Target: a Redoxin domain-containing protein from Paenibacillus.

Target sequence: MKNVENGQKIGELIPDKSYITQHNTTLNLRAIRKRKVLFFISLHCVRCIDLLPEIKKVREPNTEILLFSSADQEDLQELDHFFQQKISIVSLSREQAKLDFQVYDYPFCVVADTSHCIYSKGAAYNAVDVMELIHHRGGSKFLKMFGKRI

Starting antibody Fv (heavy chain HC and light chain LC, each numbered sequentially): VH: QVQLQQSGPGLVKPSQTLSLTCGISGDSDPDTIYLDNWLRQSPSRGLEWLGRTIYIEVFFNDYAVSMKSRITINPDTSRNQFSLQLNSVTPEDTAVYYCARLESRRTPTKFSKSQVWGRGTLVTVSS VL: QSVLTQPPSASGTPGQRVTISCSGSSSNIGGFDVNWYQQVPGKPPKLLIYYDSSRPSGVSDRFSGSKSGTSASLAISGLQSEDEADYYCEAPDGDDLSSVFGGGTKLTVL

Every structure and outcome here reflects a computer model's reading of the interface, and none is a measurement.

## Round 1: HC I54S

HC I54, in CDR-H2, rests against target I49. With HC I54S, affinity will probably stay about where it is. The serine only grazes I49, and LC S26 loses touch with target M1, so neither contact seems to contribute much. The starting design remains the running best.

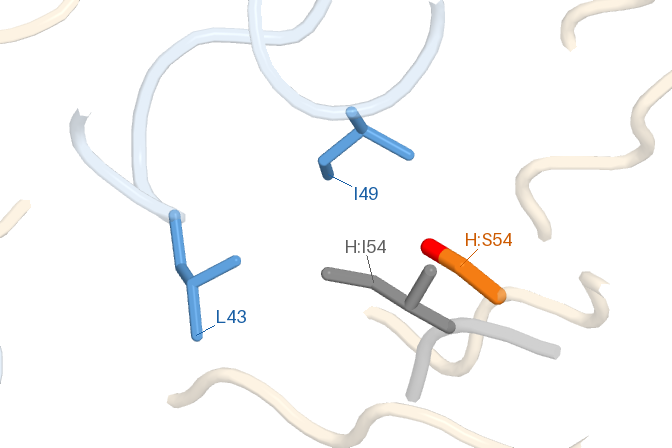
HC I54S near target L43 and I49, with the old side chain gray, the new one orange and target residues blue. The close-ups each come from a single predicted structure, whose polar contacts are dashed; a bond that most other predictions lack is treated as absent in the text.

## Round 2: HC L35K

The binder is changed by HC L35K, in CDR-H1, where leucine lies against target V46 and I49. What follows for predicted binding is severe impairment. Lysine still reaches both residues and adds a salt bridge to target D50, but contacts with target P53, F82 and H44 are lost elsewhere. Burying a charge against this hydrophobic patch probably costs more than the salt bridge repays. The mutation is dropped.

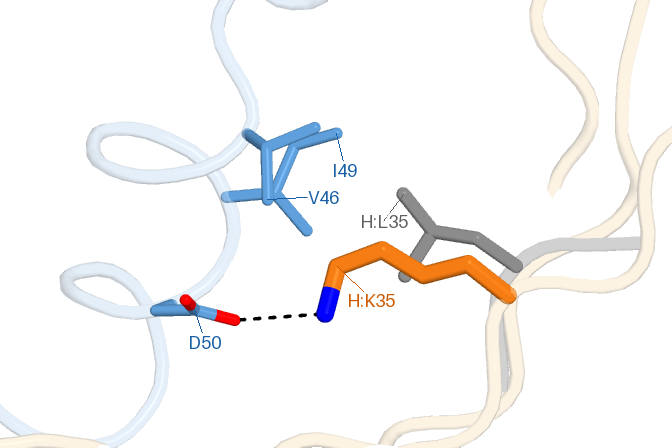
HC L35K with target V46, I49 and D50.

## Round 3: LC L97E

LC L97, in CDR-L3, has no stable contact with the target. All told, the LC L97E variant is predicted to bind more strongly. The glutamate settles against target H44 and hydrogen-bonds to it through both side chain and backbone, while HC N61 gains a backbone hydrogen bond to target E78. The likely benefit is that an idle hydrophobic residue becomes a polar partner for the histidine. This is the new running best.

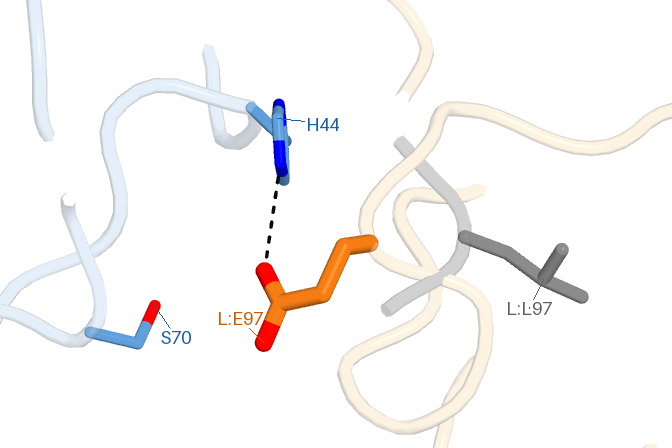
LC L97E with target H44 and S70, the old binder laid onto the new pose.

## Round 4: HC F111N

Next is HC F111N, in CDR-H3, where the ring lies across target D50 and E54. Computed verdict: a roughly equivalent binder. Asparagine makes no lasting contact, and HC R106 no longer leans on E54. An aromatic ring over acidic residues evidently earns little here. The running best is unchanged.

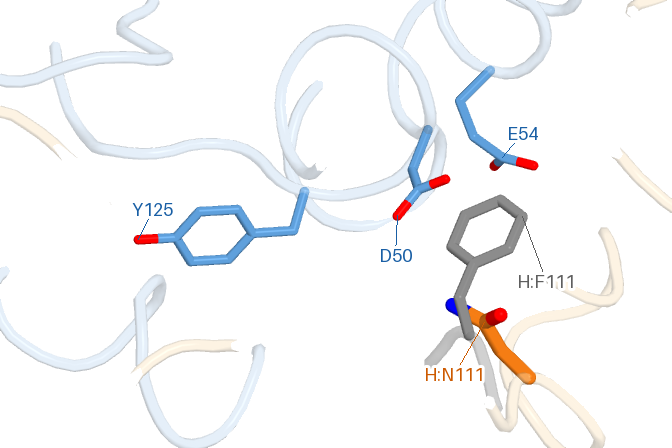
HC F111N with target D50, E54 and Y125.

## Round 5: LC F32L

LC F32, in CDR-L1, nestles against target S42, C45 and Y106. In the computational screen, LC F32L is predicted to weaken binding. Leucine keeps C45 and Y106 but trades S42 for target R94. LC E97 also loses a hydrogen bond to target H44, and HC R106 its packing against target E54. A flat ring probably fills this site better than a smaller, branched side chain, and the phenylalanine stays.

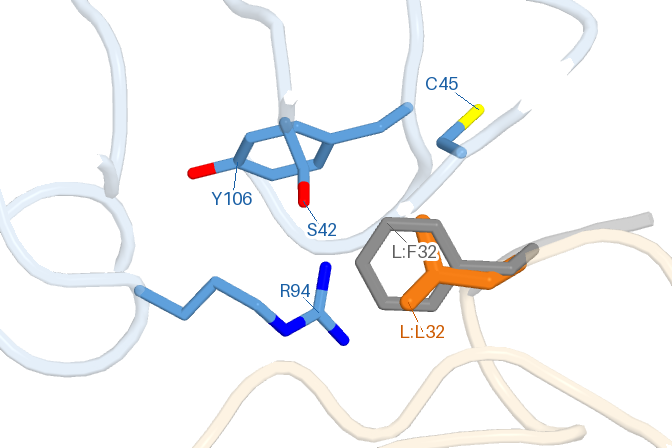
LC F32L with target S42, C45, R94 and Y106.

## Round 6: HC L35V + HC N61I + LC S27R + LC F32Q

In the running best, HC L35 touches target V46, the HC N61 backbone bonds to target E78, LC S27 brushes target R94, and LC F32 meets target S42, C45 and Y106. With all four mutations, affinity will probably fall sharply.

HC V35 and LC R27 find no steady partner, HC I61 only skims target D75, and LC Q32 hardly reaches C45 and R94. The salt bridge from HC K68 to target D72 also goes. Thinner hydrophobic packing around V46 and C45 is a plausible cause, though no single mutation can be blamed. The set is discarded.

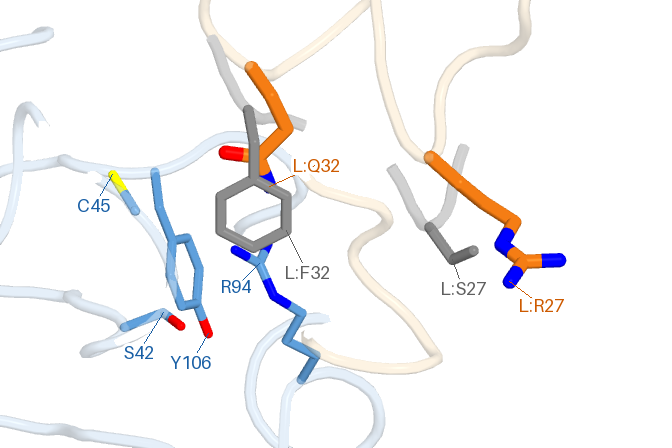
LC F32Q and LC S27R with target S42, C45, R94 and Y106.

## Round 7: HC I33L + HC L102Q + LC S26D + LC G94E

These mutations change HC I33, against target P53; HC L102, against target V46; LC S26, whose backbone bonds to target R94; and LC G94, which just reaches that arginine. The predicted consequence for binding is impairment.

HC L33 and LC D26 keep the old contacts, and LC E94 lies along R94 and adds hydrogen bonds to target S42 and S70. However, HC Q102 nearly loses V46, and HC R52 stops bonding to the backbone of target L43 and H44. Those losses may outweigh the new bonds, and none of the mutations is kept.

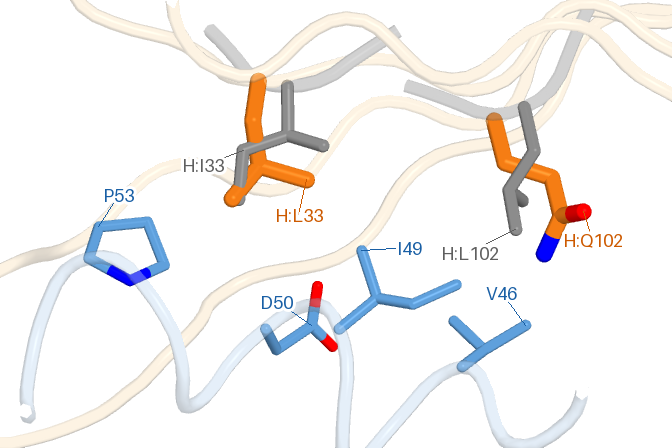
HC I33L and HC L102Q with target V46, I49, D50 and P53.

## Round 8: HC I56V + HC F60I + HC N61Q + LC S98N

HC I56 contacts target L52 and F82, and HC F60 covers target E78, L79 and F82. The HC N61 backbone bonds to E78, while LC S98 lightly touches target H44. Overall, the variant is expected to bind much as the running best does.

HC V56 swaps L52 for target P53, HC I60 holds only E78, and framework HC W49 gains contact with H44. HC Q61 and LC N98 behave like their predecessors. CDR-H2 seems to tolerate smaller hydrophobic residues, although gains and losses could be cancelling. Nothing is carried forward.

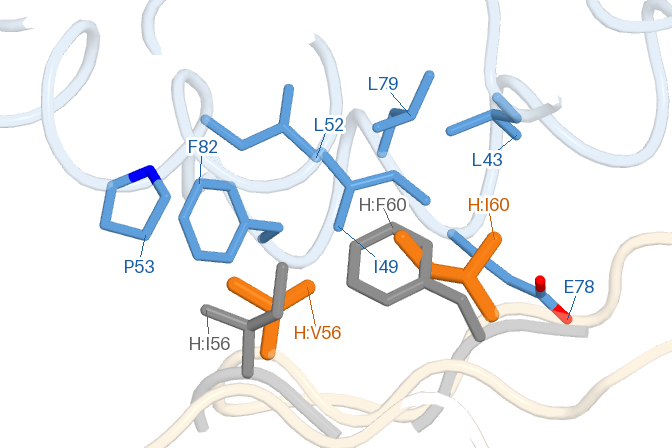
HC F60I and HC I56V with target L43, I49, L52, P53, E78, L79 and F82.

## Round 9: LC P92S

LC P92S replaces a CDR-L3 proline that sits against target H44 and C45. Modelled verdict: an impaired binder. Serine stays beside H44 and bonds to its backbone, but loses C45. Hydrogen bonds from HC R52 to target L43, HC N61 to target E78 and LC E97 to H44 disappear too. The rigid proline may hold the loop in a shape that supports this network, and it is retained.

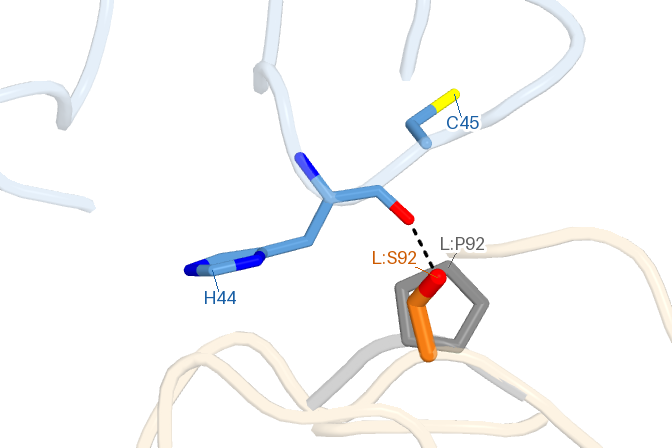
LC P92S with target H44 and C45.

## Round 10: LC Y51K

LC Y51, in CDR-L2, lies against target R47 and hydrogen-bonds to target D50. The screen predicts that LC Y51K greatly weakens binding. Lysine still touches R47 but makes no bond to D50, and packing against target C45, V46 and R47 thins elsewhere. Tyrosine likely suits the spot because its neutral ring can flank the arginine while its hydroxyl reaches the aspartate, whereas lysine brings like charges together. The running best stands.

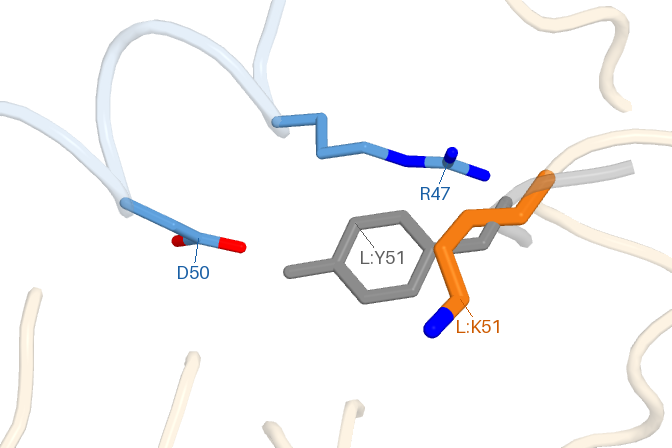
LC Y51K with target R47 and D50.

## Round 11: HC I54Y + HC L102W + LC G31L + LC E97Y

HC I54 touches target I49, and HC L102 touches target V46. LC G31 pairs backbone to backbone with target Y106, and LC E97 bonds to target H44. With these mutations, affinity will probably drop steeply.

The model cannot place this variant reliably, so its contacts offer no explanation. Every replacement is bulkier and the glutamate partner of H44 is gone, which makes crowding and lost hydrogen bonds reasonable guesses. The set is dropped.

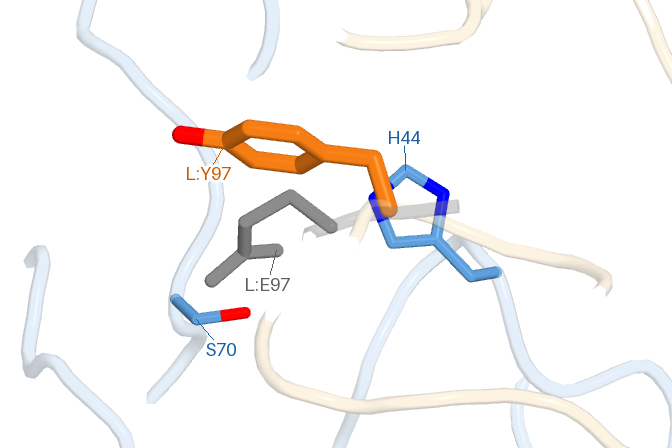
LC E97Y with target H44 and S70, the variant laid onto the earlier design's pose.

## Round 12: HC F60L

The binder is changed by HC F60L, in CDR-H2, where the ring covers target E78, L79 and F82. What follows for predicted binding is enhancement.

Leucine keeps E78 and L79, gives up F82, and reaches target L43 and D75. HC V58 gains E78, and the HC N61 backbone bond moves from E78 to D75, although LC E97 loses its backbone bond to target H44. Leucine may let the loop seat better against this helix. Shape probably matters as well as size, since isoleucine, in the mixed variant of round 8, reaches only E78. HC F60L joins LC L97E in the running best.

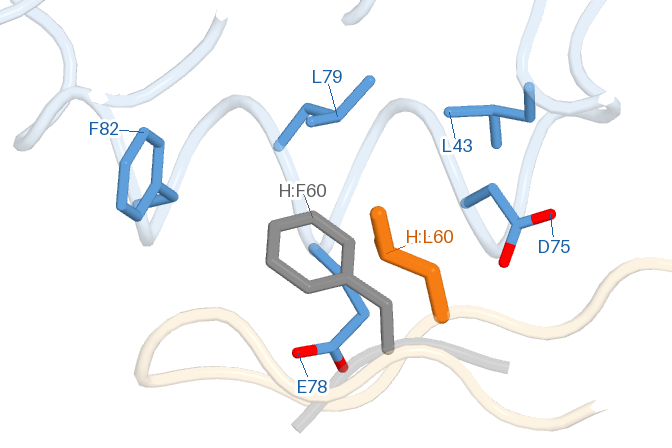
HC F60L with target L43, D75, E78, L79 and F82.

## Round 13: HC R52L + HC I56V + HC S104D + LC F32R

HC R52 bonds to the backbone of target L43 and H44, and HC I56 touches target L52. HC S104 bonds to target D50, while LC F32 contacts target C45, R94 and Y106. Taken together, the mutations give a variant predicted to bind far more weakly.

No trustworthy arrangement of the complex emerges. On chemistry alone, HC L52 cannot replace the arginine's side-chain bonds, HC D104 would repel D50, and LC R32 would put a positive charge near R94. Their shares cannot be separated, and all four mutations are discarded.

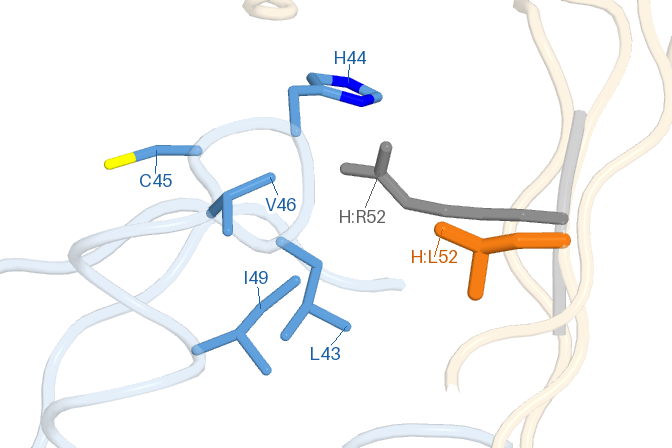
HC R52L with target L43, H44, C45, V46 and I49, the variant laid onto the earlier design's pose.

## Round 14: HC Y34I + HC L35F + HC R106K + HC K113H

HC Y34 has no stable target contact, and HC L35 lies against target V46 and I49. In CDR-H3, HC R106 forms a salt bridge with target E54 but sits near the like-charged target K57, and HC K113 forms one with target D50. Computed verdict: an improved binder.

HC I34 also makes no steady contact, while HC F35 covers V46 and I49. HC K106 rests against E54, without the salt bridge or the close approach to K57. HC H113 hydrogen-bonds to D50 and adds contact with V46. Elsewhere, HC L60 loses target L43, and LC F32 trades target R94 for S42. Fuller coverage of V46 and less repulsion may explain the gain, but the credit belongs to the set, which enters the running best.

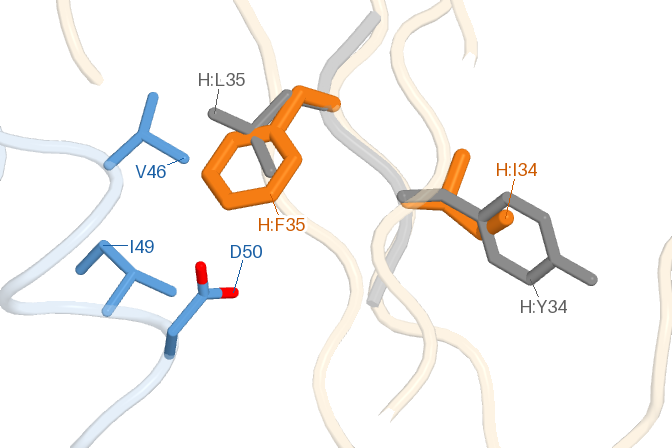
HC L35F and HC Y34I with target V46, I49 and D50.

## Round 15: LC G31A

LC G31, in CDR-L1, makes a backbone-to-backbone hydrogen bond with target Y106. In the screen, LC G31A is predicted to leave binding essentially unchanged. Alanine keeps the bond, which needs no side chain, and its methyl group apparently fits without adding anything. The glycine stays.

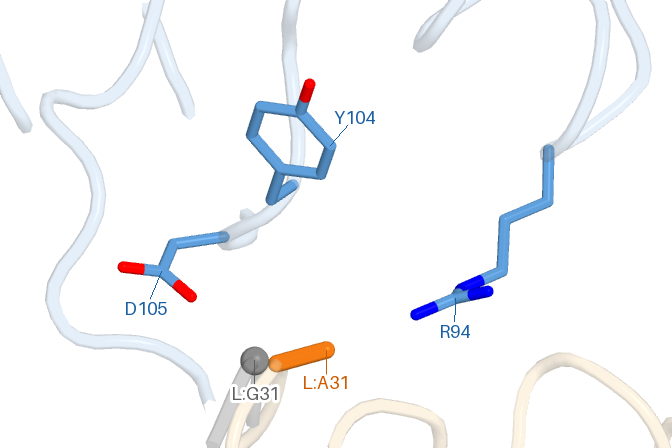
LC G31A with target R94, Y104 and D105.

## What the predictions favor

The overall best comes from round 14 and carries HC Y34I + HC L35F + HC F60L + HC R106K + HC K113H + LC L97E. Its interface is modelled with confidence, and it is predicted to bind far better than the starting design.

Final sequence: VH: QVQLQQSGPGLVKPSQTLSLTCGISGDSDPDTIIFDNWLRQSPSRGLEWLGRTIYIEVFLNDYAVSMKSRITINPDTSRNQFSLQLNSVTPEDTAVYYCARLESRKTPTKFSHSQVWGRGTLVTVSS VL: QSVLTQPPSASGTPGQRVTISCSGSSSNIGGFDVNWYQQVPGKPPKLLIYYDSSRPSGVSDRFSGSKSGTSASLAISGLQSEDEADYYCEAPDGDDESSVFGGGTKLTVL

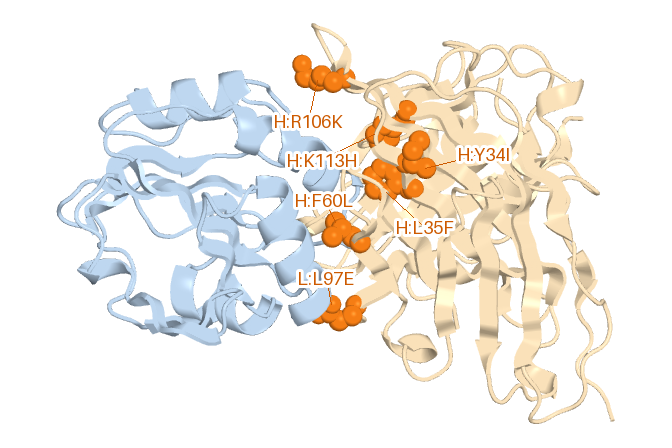
The whole final complex, with the target pale blue, the binder pale orange and side chains that differ from the start as orange spheres.

The predictions favor a binder centered on the target stretch from H44 to D50. Target V46 and I49 call for substantial hydrophobic cover, with leucine or phenylalanine at HC 35. Target C45 is best flanked by LC P92 and the ring of LC F32, which also meets target Y106. Target H44 favors polar partners, notably glutamate at LC 97, with HC R52 bonding to the backbone there. Target R47 and D50 suit tyrosine at LC 51. The final model also pairs LC D33 with R47 and HC S104 and HC H113 with D50, though these are not tested singly. On the target helix bearing D75, E78 and L79, leucine is preferred to phenylalanine at HC 60.

HC 54 and HC 111 tolerate smaller polar residues, and LC 31 accepts alanine. The changes to avoid are lysine at HC 35 or LC 51, leucine at LC 32 and serine at LC 92. Mixed variants also suggest caution with adding bulk at several sites at once or placing like charges together. A new salt bridge or hydrogen bond is unlikely to pay if it disturbs the packing and bonds around target H44 to I49.